Researcher: The binder covers a mostly helical surface of a HEAT repeat domain-containing protein from Methylobacterium, where small and hydrophobic side chains lie between charged ones.

The target sequence is MIAPCDQFGPWRPDITDAERLARLRSLRAIAHLTLGPRGEAFAVALRLSERDPDQLPVALRALDALAPLDRRQVLASFASLHRTTA

The starting nanobody is EVQLLESGGGLVQPGGSLRLSCAASGRIFSFNLMAWFRQAPGKERELVSEITRSGDTEYADSVKGRFTISRDNSKNTLYLQMNSLKPEDTAVYYCNATRLRGGRLDKYWGQGTLVTVSS

Predicted starting complex, target first:
């Protein structure tokens, strides 16, 4: 089972393009706010994915390449945001 | 080593046009993201425009409708067409290229080209 925050990730095939864009932009903001420079590669990968779905696997790999604590912080913040709005 | 060299800056009257070029020593299609930044005296450097490898463009609100970013992969060159220039566009303009490799960013900057908009 993928982590609970992956339920709301931009990688899901069953969301609209508008929802995917919103999720990508939320993750970019979270990466900047929580990680600063350490999250920049992930933030760039997300930016590249906004209008190019072929880049989504690259963004997922960039997430997985974060240090374990950084990855957990980003995913926890993202899950908290969607729990609040869902 | 990738080198970026800007050209095309100069003195121009308000309402005029300039076309900036950024020549790359490497293949520009290898960059995931290319951009123009500018820095006016006493101000922080700001993003003017960016273009992804797939051609998706973004513009700062202050330049939308007046500036156009483009790239020509056969010439290894990034362009910024600047129309309807205003004195507040006066700045040093920098070319930037970003390559994403396995979760790492490689960023390259040019030396800058000065644009002065004044009567």

Numbering is sequential along each chain, with no antibody scheme. What holds the two together?

Modeller: Every structure and binding change here is a computational prediction, not an observation. The binder's CDR1 and CDR2 meet target Leu48, and CDR2 forms salt bridges with target Arg47. CDR3 covers target Ala41, Val44 and Ala45 and pairs with target Glu40.

Researcher: In CDR2, binder Thr52 rests on target Leu48, and binder Ser54 grazes target Asp52. Is binding preserved, improved or reduced after T52W/S54N?

Modeller: Greatly reduced, the prediction says, with no reliable placement of the binder. Both side chains grow and may crowd this pose, but neither can be blamed individually.

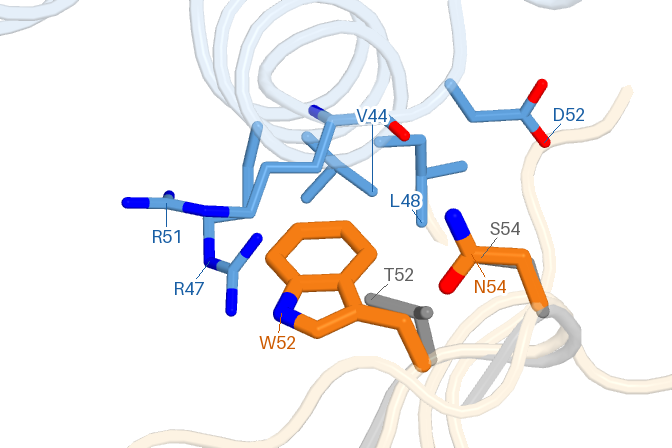
T52W/S54N overlaid on the earlier pose near target Arg47, Leu48, Arg51 and Asp52, with old side chains gray, new ones orange and target residues blue. Only one of the repeated predictions is pictured each time, with dashes for its possible hydrogen bonds; the text counts only contacts that most of the models share.

Researcher: Binder Leu33, in CDR1, has no lasting target contact. What would you expect L33I to do to binding?

Modeller: Probably weaken it, and the modelled pose becomes uncertain. No lost contact explains this, though isoleucine's branching near the backbone might disturb the loop.

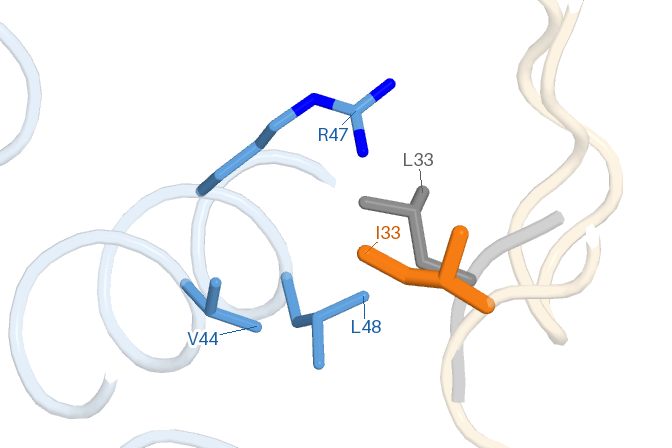
L33I with target Val44, Arg47 and Leu48.

Researcher: Binder Gly102, in CDR3, also lacks a steady contact. Does G102R tighten or loosen binding?

Modeller: It loosens it, by the look of the prediction, leaving no dependable pose. The contacts offer no explanation, so we keep the starting design.

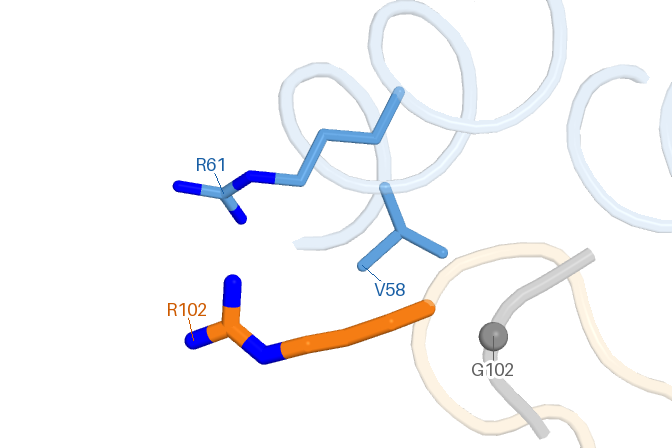
G102R with target Val58 and Arg61.

Researcher: Binder Thr52 touches target Leu48. In CDR3, Gly103 brushes target Ala41, and Leu105 lies against target Glu40, Ala41 and Val44. Is T52W/G103L/L105V a better binder than the starting design?

Modeller: Yes, it is predicted to be far better, and becomes the best design so far. The pose shifts: Trp52 lies against target Arg47 and Arg51, Leu103 reaches target Ala62, and Val105 keeps the leucine's partners. Binder Glu58 gains a salt bridge to target Arg51, while binder Asp56 loses its bridge to target Arg47. Binder Leu100 trades target Ala41 for Leu48.

Tryptophan's flat ring suits arginine side chains, and a shorter residue at 105 may let the binder settle differently. The credit cannot be divided, though, and T52W also appears in the weaker first variant.

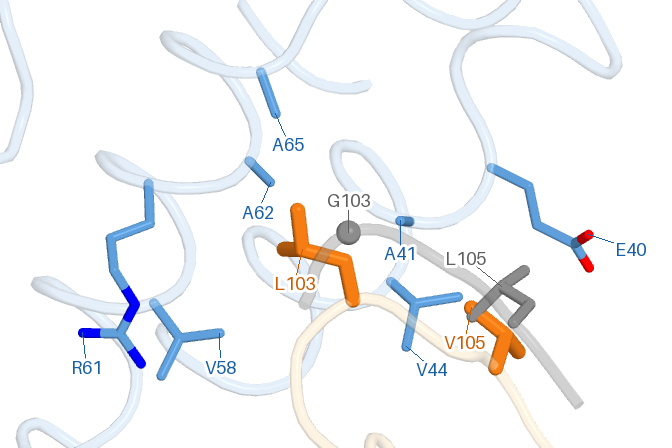
L105V and G103L with target Glu40, Ala41, Val44 and Ala62.

Researcher: Binder Asp56 in CDR2 now packs against target Arg51 and forms a salt bridge with it. Is binding preserved, improved or reduced after D56S?

Modeller: Improved, in the model, so we carry it forward. Ser56 still touches target Arg51, and binder Trp52 gains a hydrogen bond to the backbone of target Leu48. Binder Glu58 already pairs with that arginine, so a second acid may be worth less than a closer fit.

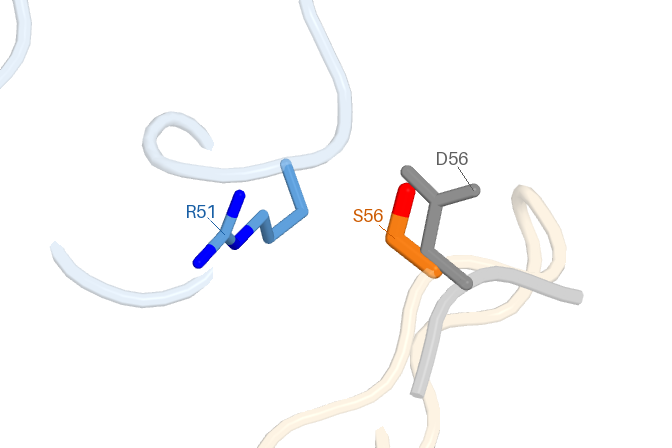
D56S with target Arg51.

Researcher: Binder Asn32 and Leu33 both now contact target Leu48, and Thr98 in CDR3 skims target Val44. What would you expect from N32T/L33M/T98S?

Modeller: Probably much weaker binding, with no convincing pose. Reshaping both CDR1 contacts may spoil the fit around target Leu48, but the effects are not separated.

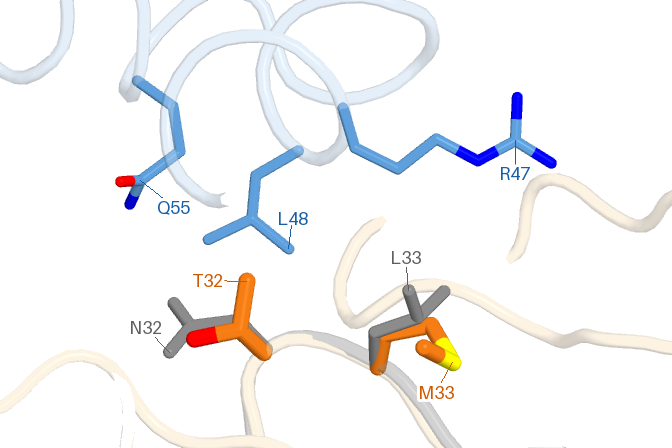
N32T and L33M overlaid on the earlier pose near target Arg47, Leu48 and Gln55.

Researcher: Binder Ser54 now hydrogen-bonds to the backbone of target Arg51, and Gly102 lightly touches target Val58. Does S54N/G102R tighten or loosen binding?

Modeller: It tightens it, going by the prediction, giving a new best design so far. Asn54 keeps the hydrogen bond and adds packing against target Asp52, while binder Leu100 regains target Ala41. Arg102 finds no steady partner, so the longer polar residue at 54 is a plausible but unproven cause. Both replacements appear in weaker variants of the starting design, so context seems to matter.

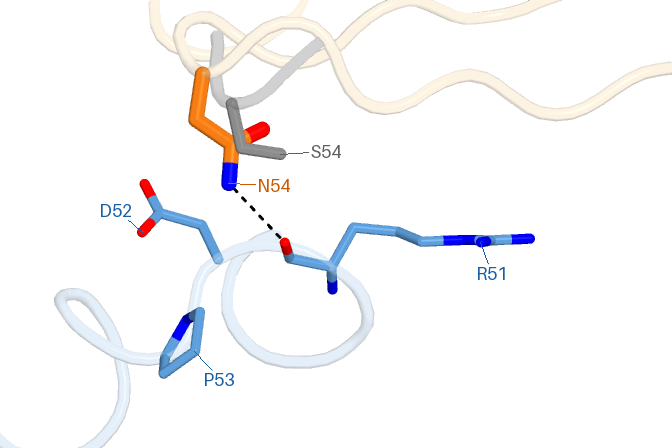
S54N with target Arg51, Asp52 and Pro53.

Researcher: Binder Ser56 touches target Arg51 and now hydrogen-bonds to its backbone. Is S56A a better binder than the best design so far?

Modeller: No, they are predicted to be on par, and serine stays. Ala56 keeps the packing without the hydrogen bond, while the backbone of binder Thr57 gains one to target Arg51. That may compensate, making the hydroxyl dispensable.

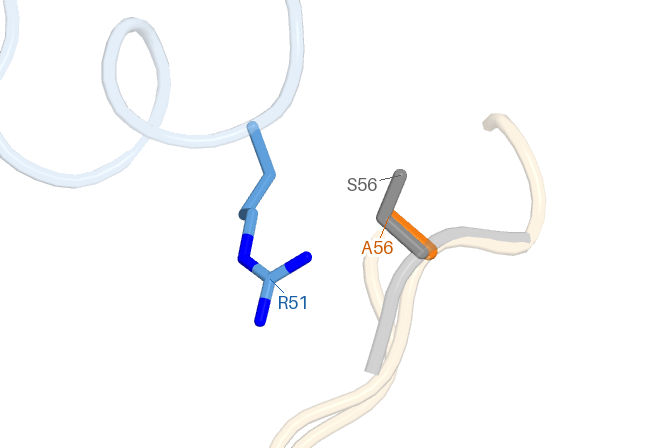
S56A with target Arg51.

Researcher: Binder Trp52 contacts target Arg47, Leu48 and Arg51. Val105 sits on target Glu40, Ala41 and Val44, and Lys107 in CDR3 pairs with that glutamate. Is binding preserved, improved or reduced after W52D/V105L/K107Y?

Modeller: Sharply reduced, as modelled, with no trustworthy pose. Losing the broad ring, enlarging residue 105 and removing the lysine's charge could each contribute.

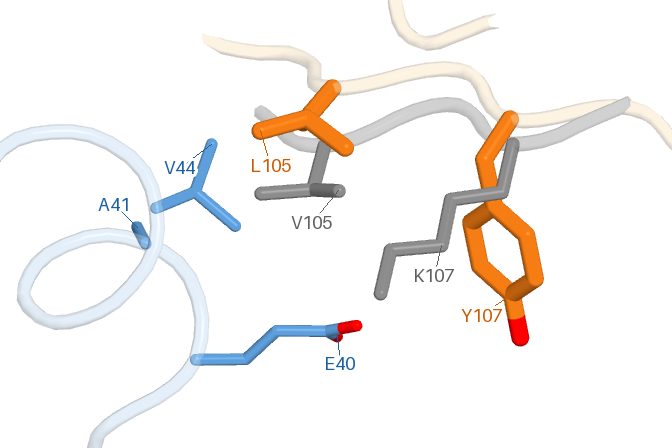
V105L and K107Y overlaid on the earlier pose near target Glu40, Ala41 and Val44.

Researcher: Binder Leu33 meets target Leu48, Arg53 in CDR2 grazes target Gln55, and Val105 covers target Glu40, Ala41 and Val44. What would you expect from L33M/R53V/V105I?

Modeller: Probably a large loss of binding, and the placement is unclear. Isoleucine's extra carbon might crowd the target helix, but either accompanying replacement could be responsible.

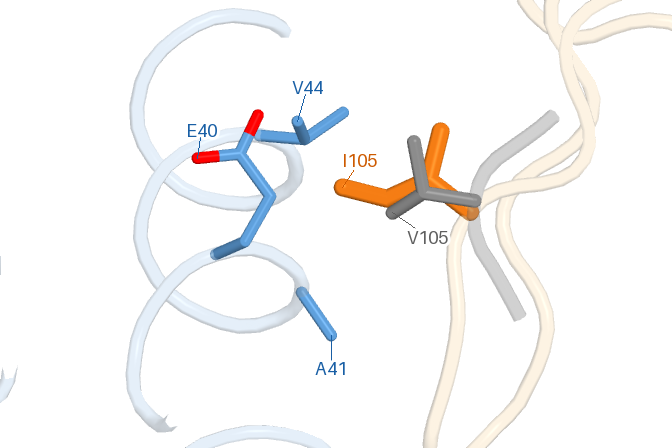
V105I with target Glu40, Ala41 and Val44.

Researcher: Take binder Val105 alone, on those same three target residues. Does V105H tighten or loosen binding?

Modeller: It loosens it greatly, judging by the prediction, and no firm pose emerges. A larger, polar ring probably fits poorly against target Ala41 and Val44.

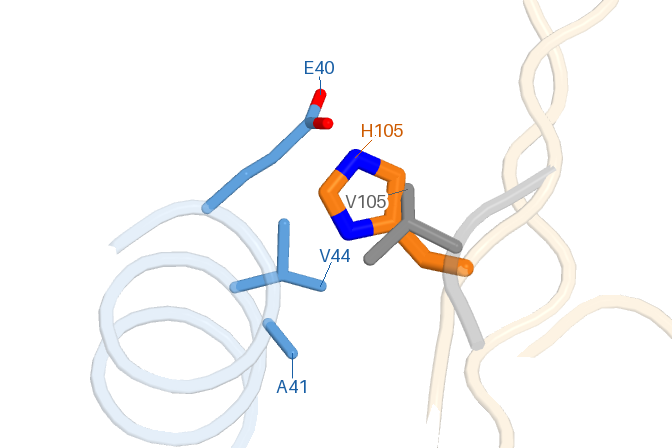
V105H overlaid on the earlier pose near target Glu40, Ala41 and Val44.

Researcher: V105L puts the original leucine in place of binder Val105 on that patch. Is it a better binder than the best design so far?

Modeller: No, it is predicted to be much poorer, without a reliable pose. Leucine is hydrophobic too, which points to size or shape. It fits the starting arrangement, but the shifted one apparently leaves less room.

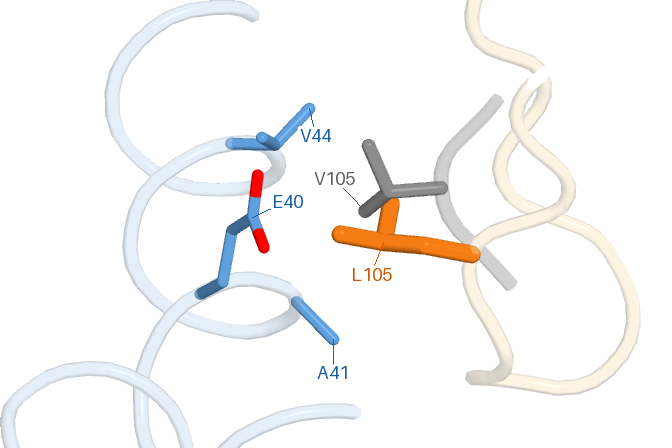
V105L with target Glu40, Ala41 and Val44.

Researcher: Binder Asn54 contacts target Asp52 and the backbone of target Arg51, while Leu103 rests on target Ala62. Is binding preserved, improved or reduced after N54G/L103R?

Modeller: Heavily reduced, the model suggests, and the pose is doubtful. Glycine removes the side chain at 54, and arginine puts charge at a nonpolar contact near target Arg61. Either could hurt.

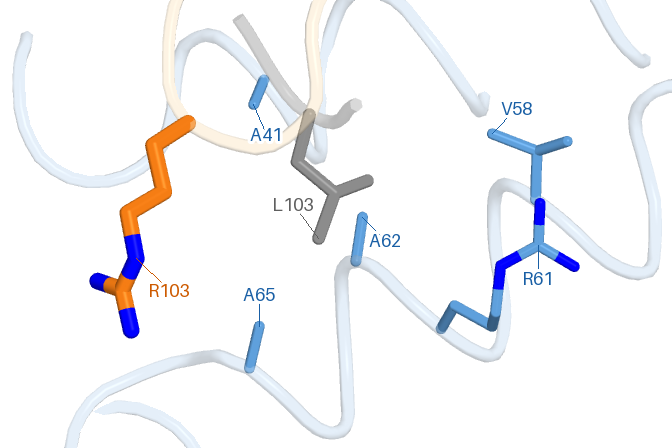
L103R overlaid on the earlier pose near target Val58, Arg61, Ala62 and Ala65.

Researcher: Binder Ser56 packs and hydrogen-bonds with target Arg51, which neighbouring Thr57 only brushes. What would you expect S56G/T57R to do?

Modeller: Probably nothing to the predicted binding, so it is not adopted. Gly56 hardly reaches target Arg51, but Arg57 hydrogen-bonds to it through the binder's backbone. As with S56A, that bond may make up for the serine.

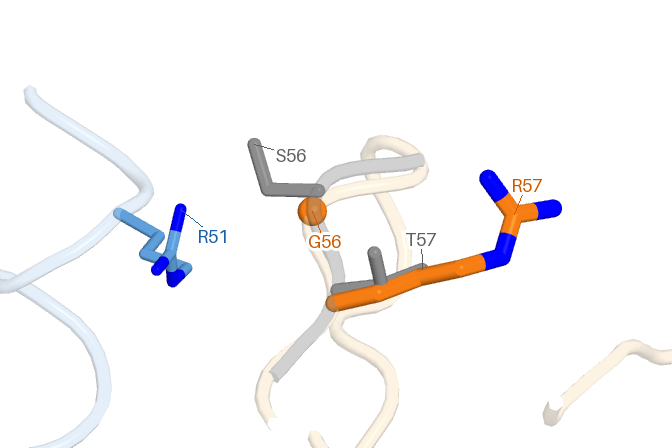
S56G/T57R with target Arg51.

Researcher: Binder Asn32 touches target Leu48, Ser56 engages target Arg51, and Leu100 in CDR3 spans target Ala41, Val44, Ala45 and Leu48. Does N32T/S56D/L100Y tighten or loosen binding?

Modeller: It loosens it considerably, by the look of the model, with no credible pose. Tyrosine may be too bulky for that patch, and aspartate reverses an earlier gain, but no single cause is isolated.

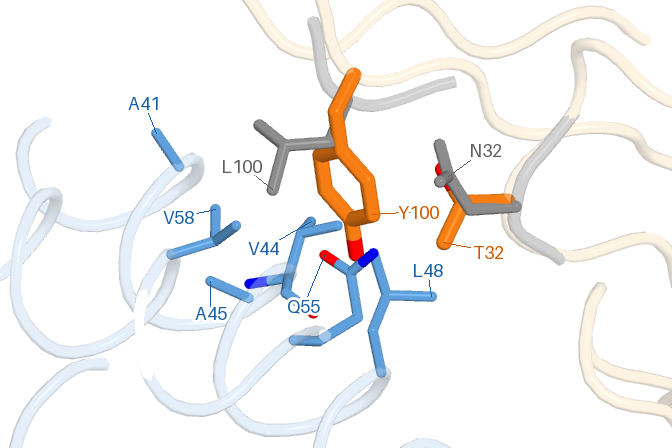
L100Y and N32T overlaid on the earlier pose near target Ala41, Val44, Ala45 and Leu48.

Researcher: Binder Glu58 in CDR2 bridges target Arg47 and Arg51, although it lies near target Glu50. Leu100 and Val105 share target Ala41 and Val44. Is E58S/L100F/V105L a better binder than the best design so far?

Modeller: No, it is expected to be far poorer, and its placement is unresolved. V105L alone does comparable damage, so this says little about losing the salt bridges or adding the ring.

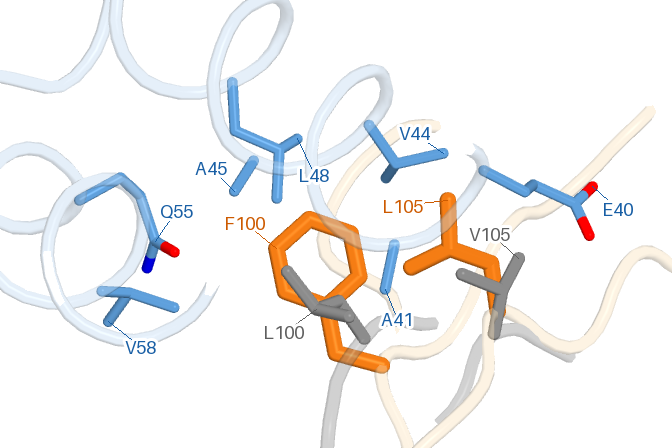
L100F and V105L overlaid on the earlier pose near target Glu40, Ala41, Val44 and Leu48.

Researcher: Binder Arg53 skims target Gln55, Leu100 covers the hydrophobic patch, and Lys107 pairs with target Glu40. Is binding preserved, improved or reduced after R53P/L100F/K107L?

Modeller: Greatly reduced in the prediction, with no dependable pose. Proline could distort CDR2, phenylalanine could crowd the patch, and leucine cannot form the salt bridge. Their shares are unknown.

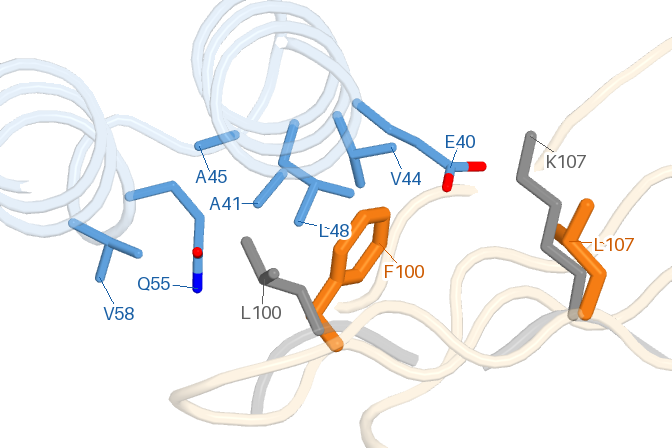
L100F and K107L overlaid on the earlier pose near target Glu40, Ala41, Val44 and Leu48.

Researcher: Binder Trp52 lies across target Arg47, Leu48 and Arg51, Ser56 meets that last arginine, and Thr98 grazes target Val44. What would you expect from W52Q/S56E/T98M?

Modeller: Probably much weaker binding, with the pose in doubt. Glutamine lacks tryptophan's broad face, and glutamate returns an acid to position 56. Both are plausible causes, and the methionine cannot be excluded.

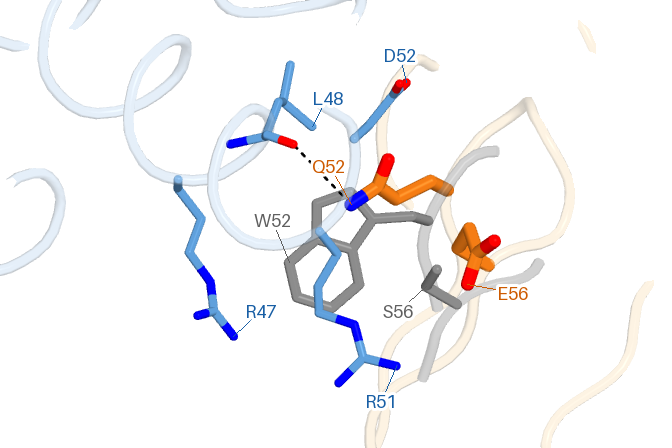
W52Q and S56E with target Arg47, Leu48, Arg51 and Asp52.

Researcher: Which design is best overall?

Modeller: The one carrying T52W/S54N/D56S/G102R/G103L/L105V. It is predicted to bind far better than the start, and its interface is modelled with confidence.

Its sequence is EVQLLESGGGLVQPGGSLRLSCAASGRIFSFNLMAWFRQAPGKERELVSEIWRNGSTEYADSVKGRFTISRDNSKNTLYLQMNSLKPEDTAVYYCNATRLRRLRVDKYWGQGTLVTVSS

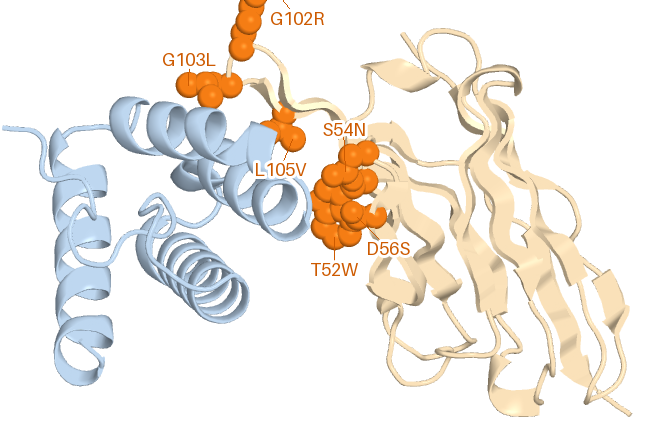
The final complex, with the target pale blue, the binder pale orange and side chains that differ from the start as orange spheres.

Researcher: What does this target want from a binder?

Modeller: The predictions favor compact hydrophobic side chains on the patch formed by target Ala41, Val44, Ala45 and Leu48: leucine at binder position 100 and, most clearly, valine at 105. Binder Asn32 and Leu33 also cover target Leu48, and Leu103 extends the contact to target Ala62.

Around target Arg47 and Arg51, they favor a broad ring at binder position 52, asparagine at 54 and a small, uncharged residue at 56. Binder Glu50 and Glu58 supply the opposing charges, while Lys107 pairs with target Glu40. Most of these preferences rest on modelled contacts or combined replacements.

In this pose, the predictions argue most directly against leucine or histidine at binder position 105 and aspartate at 56. More tentatively, avoid aromatic rings at 100 and the loss of Trp52 or Lys107.